# Mutations at the interface of a nanobody and a DUF3795 domain-containing protein

The surface covered by the starting nanobody is a stretch of loops and helices in which basic side chains lie among aromatic and aliphatic ones. It belongs to a DUF3795 domain-containing protein, of which the target may be a single domain. All structures and binding effects described here come from computation, not experiment.

Target sequence: MNKKSPIKPILIAYCGMNCAICFGYLRKKNKCPGCRSRKNISKPNSCYKCKIVVCSKRNTNGYKFCFSCGRHCLRLKQLDKRYRTKYNMSMLENLADIKRLGIKKFVKNEIKRWTCKKCGGTICVHKKYCYSCGK

Starting nanobody: EVQLVESGGGLVQPGGSLRLSCAASGYTEDLTDMGWYRQAPGKGREFVAAILGNGYTVYADSVKGRFTISRDNSKNTVYLQMNSLRAEDTAVYYCAADSAENIDGRYWGQGTQVTVSS

Here is the predicted structure of the unmutated complex.
Amino acid sequence: MNKKSPIKPILIAYCGMNCAICFGYLRKKNKCPGCRSRKNISKPNSCYKCKIVVCSKRNTNGYKFCFSCGRHCLRLKQLDKRYRTKYNMSMLENLADIKRLGIKKFVKNEIKRWTCKKCGGTICVHKKYCYSCGK
Amino acid sequence: EVQLVESGGGLVQPGGSLRLSCAASGYTEDLTDMGWYRQAPGKGREFVAAILGNGYTVYADSVKGRFTISRDNSKNTVYLQMNSLRAEDTAVYYCAADSAENIDGRYWGQGTQVTVSS
């Protein structure tokens, strides 16, 4: 079903961001490997010290996603507001969907949402068009 | 499925050192964060240290400056160097690993005993 799609569970961040639709992941040079990836960690990237990635409460409690904290901190709310207003995507909605549906169903839905119907490439959340064909 | 096997525990005098190892085997491609927890008799399991997929390290306040977590991705192994050991460090130490596909749980090892005799 999604054997060619880059959208996979390991690319879904602690905050609910789908890293596979991020410009940093999709670009050809200096690719971001995703917030959870153990690959290519020898080079600094903007996600290494992300305040959500390094959050003490999440890390010391072992939470895999921010929805486990029971309420949303100011940092997450601000990140969500920026993406809702600029990019038509919500971290909070993603987190709710992951919690309710599980990661496998969420990923299937993300593939449907972010796969270009014209060429089968991935739509970039930051550019609002398919990164492969430009549509 | 992932199996975690701890080693390196034992009996040590206060002020001594031990190095714990945790080797992961099985389907390890989707593993991300790994870490150590411990459980002393009559107490709950508590966080000790973690190394995130991206290499960032986190420590409980009680072990900062004394314990160091590290990882060798080529061997799928995480280590806990424990220095300046104290009696209150006595516990069973458990390795933990998270998989992105196992949202509701994490993998645990069987544990290794660390005893600091005063």

Residues are numbered sequentially along each chain, without an antibody numbering scheme. Every mutation is in the binder, and each variant is compared with the parent sequence, the best design up to that point.

## G to Y at position 105

Against the parent sequence, G to Y at position 105 is predicted to bind far worse. Binder G105, in CDR3, hydrogen-bonds through its backbone to target K64, whereas the variant has no reliable pose. The ring may be hard to accommodate with the loop as currently arranged.

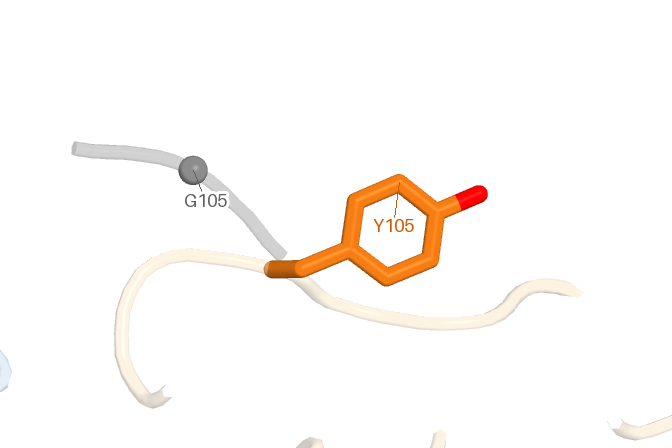
G to Y at position 105, with no target residue near enough to draw; close-ups show old side chains in gray, new ones in orange and target residues in blue. The close-ups each come from a single predicted structure, whose polar contacts are dashed; the text goes by what most predictions agree on, which may be fewer bonds.

## A to D at position 100

The binder bearing A to D at position 100 falls far short of the parent in predicted binding. Binder A100, in CDR3, rests against target P9 and I10, and the variant cannot be docked with confidence. A carboxylate probably pays too much to shed its water beside these nonpolar residues.

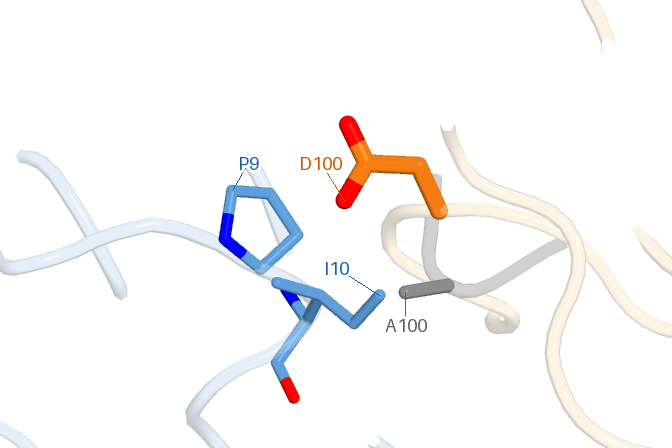
A to D at position 100, overlaid on the parent's pose, with target P9 and I10.

## Y to A at position 56

Introduced into the parent, Y to A at position 56 severely impairs modelled binding. The CDR2 tyrosine lies against target Y48 and V54. A methyl group presumably cannot replace that broad contact, and no dependable pose emerges.

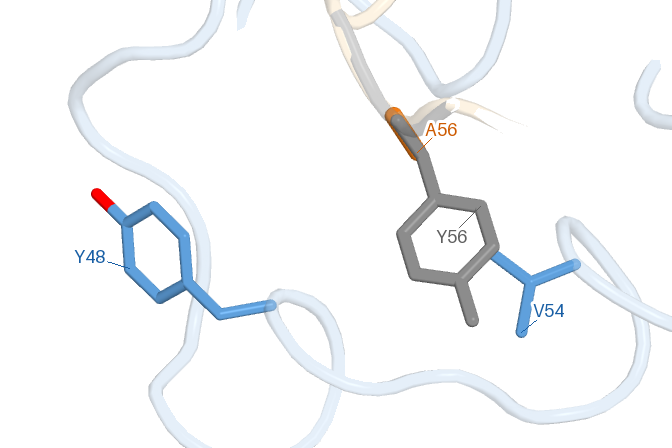
Y to A at position 56, with target Y48 and V54.

## S to D at position 99 and G to Y at position 105

Combine S to D at position 99 with G to Y at position 105, and the binder ends up much weaker in the prediction. Both original CDR3 residues make backbone hydrogen bonds to target K64, while the variant's placement is uncertain. The tyrosine alone already costs heavily, so little can be inferred about the aspartate.

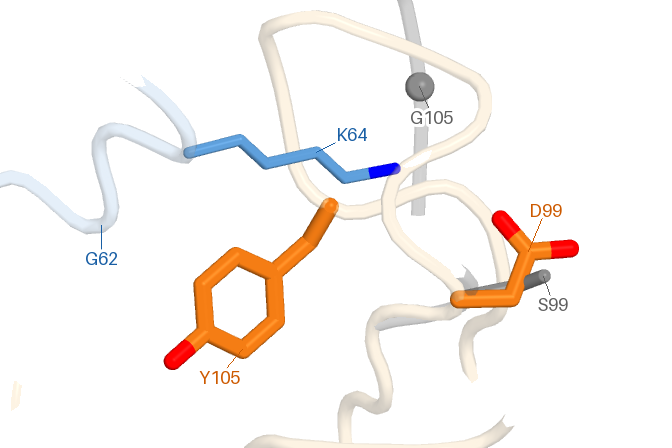
The mutations at positions 99 and 105, overlaid on the parent's pose, with target G62 and K64.

## Y to F at position 56

Y to F at position 56 appears to reduce predicted binding sharply. Phenylalanine retains the ring that meets target Y48 and V54, yet yields no trustworthy pose. This suggests that the hydroxyl matters, although the parent's contacts do not show why.

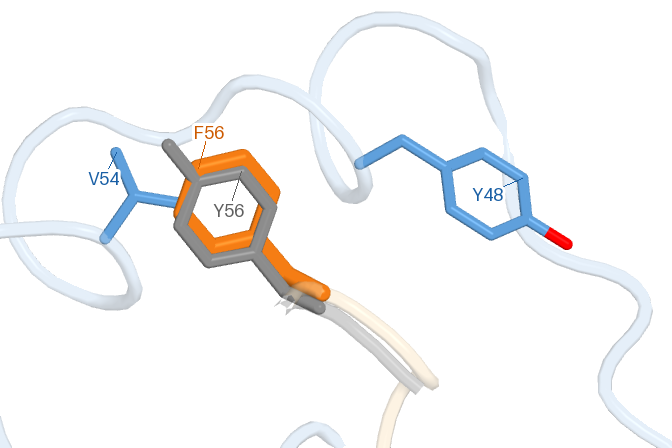
Y to F at position 56, with target Y48 and V54.

## L to I at position 31 and S to D at position 99

Together, L to I at position 31 and S to D at position 99 probably impair binding, according to the model. Binder L31, in CDR1, and S99 hydrogen-bond through their backbones to target R38 and K64, respectively. Either replacement could in principle keep its bond, so these contacts leave the loss of a well-defined pose unexplained.

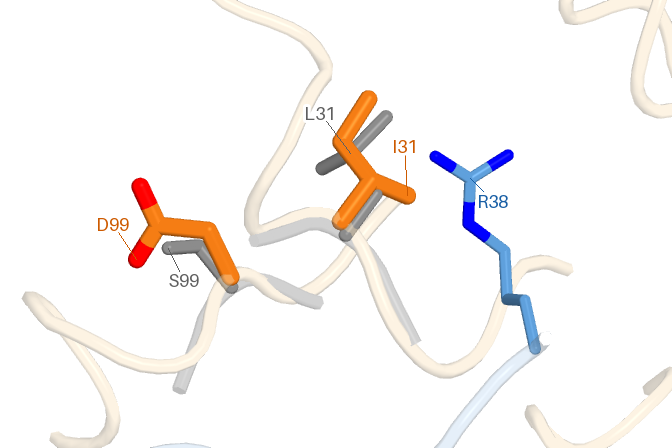
The mutations at positions 31 and 99, with target R38.

## I to Y at position 103 and R to Y at position 106

Relative to the parent, I to Y at position 103 with R to Y at position 106 has a far poorer computed outcome. In CDR3, binder I103 nestles against target F65 and I103, while binder R106 touches target G62 and hydrogen-bonds to its backbone. The variant has no convincing pose, perhaps through crowding of the hydrophobic contact, loss of the arginine's bond, or both.

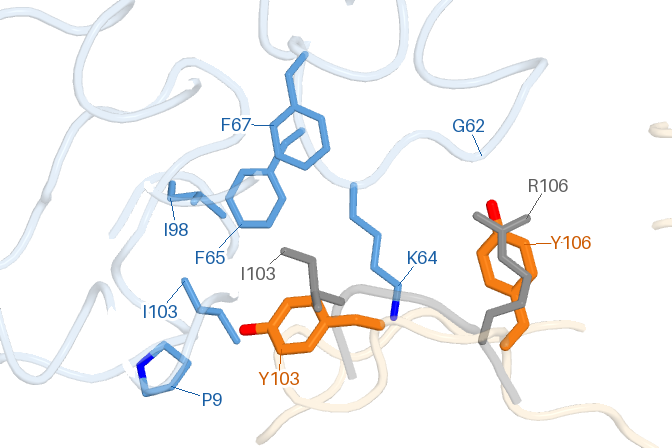
Tyrosines at positions 103 and 106, with target residues including G62, F65 and I103.

## L to I at position 31 and G to Y at position 105

The binder carrying L to I at position 31 and G to Y at position 105 is predicted to underperform the parent badly. Neither the backbone bond to target R38 nor that to K64 can be confirmed, because the pose is unresolved. The result resembles that of the tyrosine alone, and the starting design remains the parent.

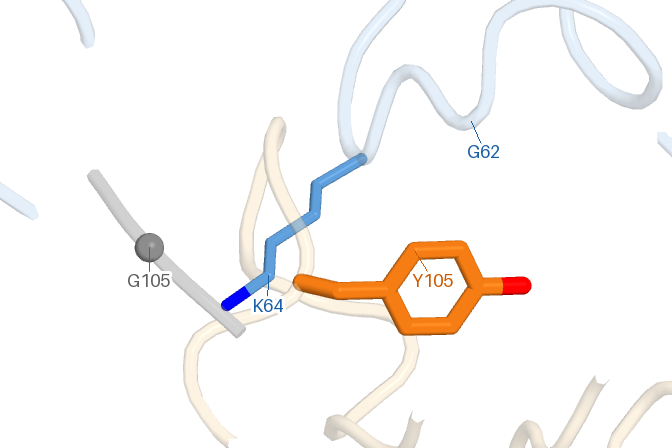
G to Y at position 105, overlaid on the parent's pose, with target G62 and K64.

## M to E at position 34 and D to R at position 104

Swapped into the parent, M to E at position 34 and D to R at position 104 boost predicted binding. Neither original residue contacts the target consistently. Now binder E34, in CDR1, forms a salt bridge with target R38, and binder R104, in CDR3, hydrogen-bonds to the backbone of target K99. Both longer-reaching polar interactions plausibly help, but their contributions cannot be separated.

Nearby, binder T32 gains contact with target I10 and trades its hydrogen bond to target R36 for one to R38. Binder T28 and N73 each lose a bond to R38, and binder R71 sits close to that like charge. This variant becomes the parent sequence.

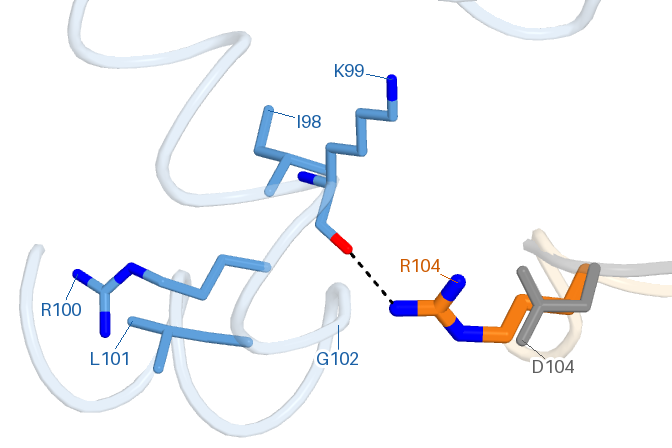
D to R at position 104, with target residues I98 through G102, including K99.

## V to A at position 58 and A to N at position 100

Swap in V to A at position 58 and A to N at position 100, and a weaker binder is predicted. The smaller CDR2 residue still touches target N59. Binder N100 keeps the contacts with target P9 and I10 and adds hydrogen bonds to target R36 and the P9 backbone. Extra bonds evidently do not guarantee a gain: burying a polar amide or trimming the valine may cost more than they return.

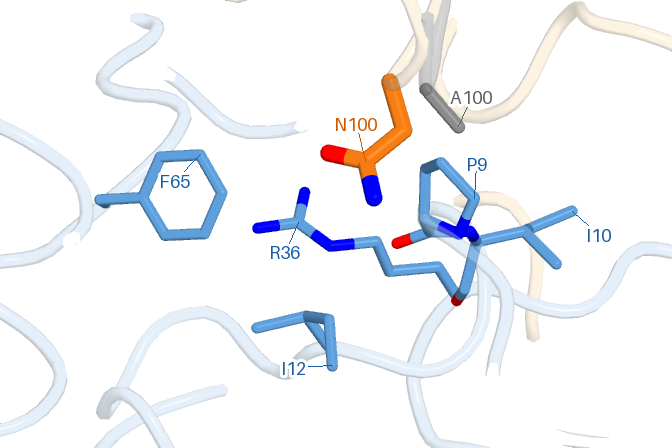
A to N at position 100, with target residues including P9, I10 and R36.

## L to I at position 31 and T to V at position 32

L to I at position 31 with T to V at position 32 appears to improve computed binding. Binder I31 preserves the backbone bond to target R38, while V32 loses its own but still lies against target I10 and R36. Valine replaces threonine's hydroxyl with a methyl, which may suit I10 better, though neither mutation is tested alone.

Binder D30, E101 and R106 also pick up contacts with target I10, P9 and G62, respectively. Both mutations pass into the parent.

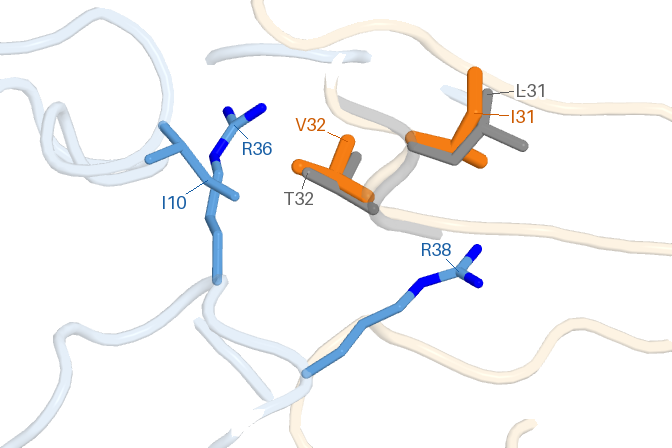
The mutations at positions 31 and 32, with target I10, R36 and R38.

## D to Y at position 30 and Y to N at position 56

By prediction, D to Y at position 30 with Y to N at position 56 probably weakens binding greatly. In the parent, binder D30 in CDR1 touches target I10, and binder Y56 meets target Y48 and V54. The variant has no settled pose, consistent with the other replacements of Y56, although position 30 may contribute.

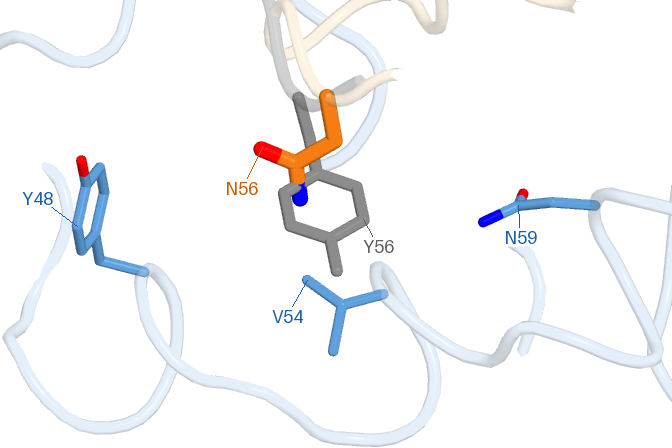
Y to N at position 56, with target Y48, V54 and N59.

## V to R at position 32

Compared with the parent, V to R at position 32 is far worse in predicted binding. The compact valine fits against target I10 and R36, but the variant cannot be placed reliably. A long cationic side chain probably brings both crowding and repulsion near target R36 and R38.

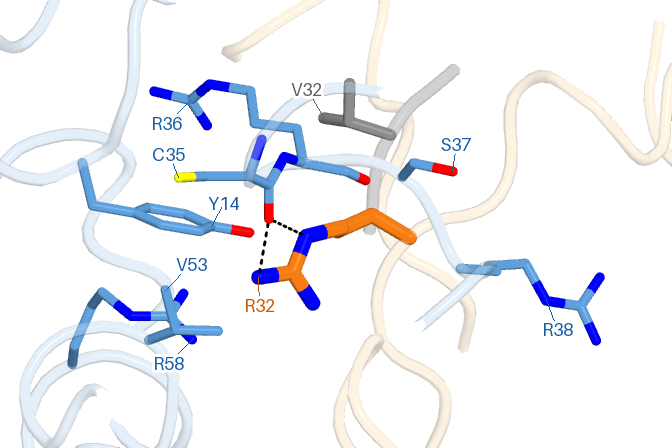
V to R at position 32, with target residues including Y14, R36 and R38.

## D to Y at position 30 and E to Y at position 34

The binder with D to Y at position 30 and E to Y at position 34 trails the parent by a wide margin in the model, and its pose is uncertain. Tyrosine cannot reproduce the salt bridge from binder E34 to target R38, and it enlarges the residue beside target I10. Removing both acids may also lessen attraction to this basic surface.

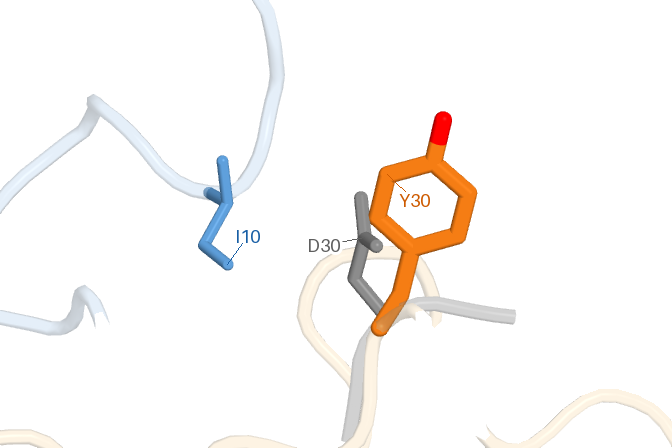
D to Y at position 30, overlaid on the parent's pose, with target I10.

## G to R at position 53 and V to I at position 58

Placed in CDR2 of the parent, G to R at position 53 and V to I at position 58 greatly impair predicted binding. Binder G53 only grazes target R36, S37 and R38, and binder V58 rests on target N59. No credible pose results. An arginine facing other arginines is the likelier cause, but the bulkier isoleucine cannot be excluded.

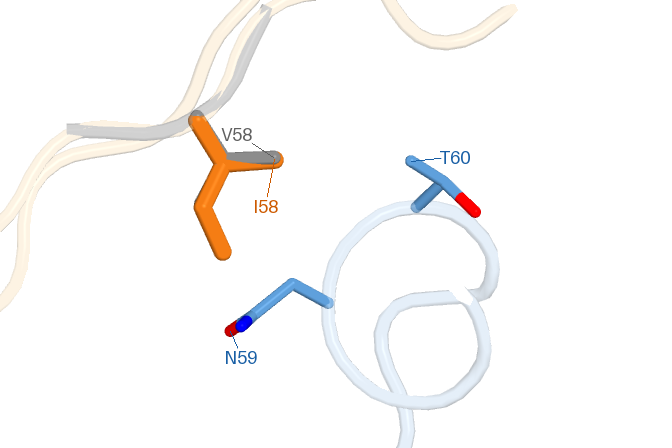
V to I at position 58, overlaid on the parent's pose, with target N59 and T60.

## G to Y at position 105

Put G to Y at position 105 into the current parent, and the binder ends up stronger in the prediction. In place of glycine's bond to target K64, Y105 makes a backbone-to-backbone hydrogen bond with target G62 and lies against G62 and K64.

The pose shifts. Binder D33 gains a salt bridge with target R36, and framework Y37 meets target G62 and hydrogen-bonds to the backbone of target N59. Packing is lost between binder D30, V32 and D33 and target I10, R36 and Y14, respectively.

The same mutation is strongly unfavorable in the starting design, so some of the changes at positions 31, 32, 34 and 104 presumably make this arrangement accessible. The tyrosine is retained.

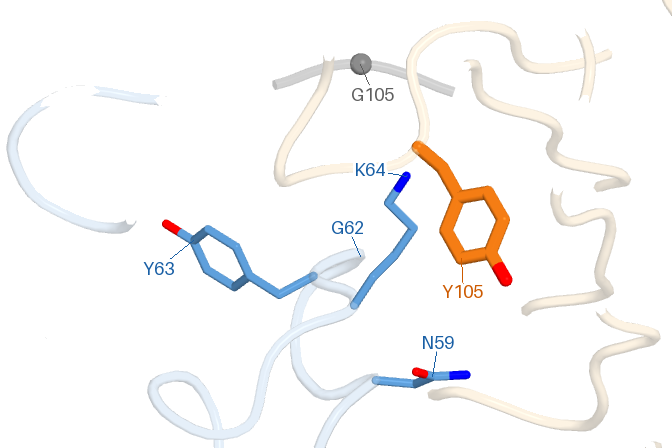
G to Y at position 105, with target N59, G62, Y63 and K64.

## The resulting design

The best design overall carries I31, V32, E34, R104 and Y105. It has a confidently modelled interface and is predicted to bind far better than the starting nanobody.

Final sequence: EVQLVESGGGLVQPGGSLRLSCAASGYTEDIVDEGWYRQAPGKGREFVAAILGNGYTVYADSVKGRFTISRDNSKNTVYLQMNSLRAEDTAVYYCAADSAENIRYRYWGQGTQVTVSS

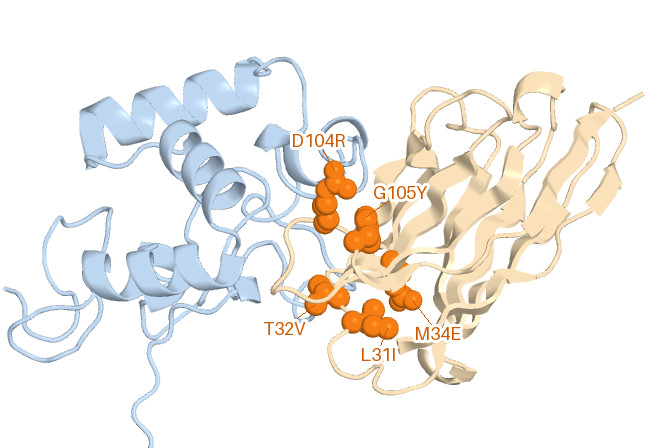
The final complex, with the target in pale blue, the binder in pale orange and side chains that differ from the start as orange spheres.

## What the target asks of a binder

The predictions favor a CDR3 that runs along target G62 to F65. Binder S99, N102 and I103 bond through their backbones to target K64, and Y105 does so to G62. Binder R104 now hydrogen-bonds to target Y63, and binder I103 supplies an aliphatic contact with target Y63, F65, F67 and I103.

Acidic side chains suit the exposed basic residues: binder D33, D98 and E101 pair with target R36, K64 and K104. Binder E34 arrives with a salt bridge to target R38, although that bridge is not among the final contacts. Small nonpolar residues are favored at binder positions 32 and 100, beside target I10. Position 56 prefers tyrosine, against target Y48, V53 and V54, over every alternative tried.

The predictions argue against replacing that tyrosine, placing an acid at position 100, or adding arginine near target R36 and R38. They favor tyrosine at position 105 only alongside the accumulated CDR1 and CDR3 mutations, so a mutation rejected in one parent can merit another test in the next.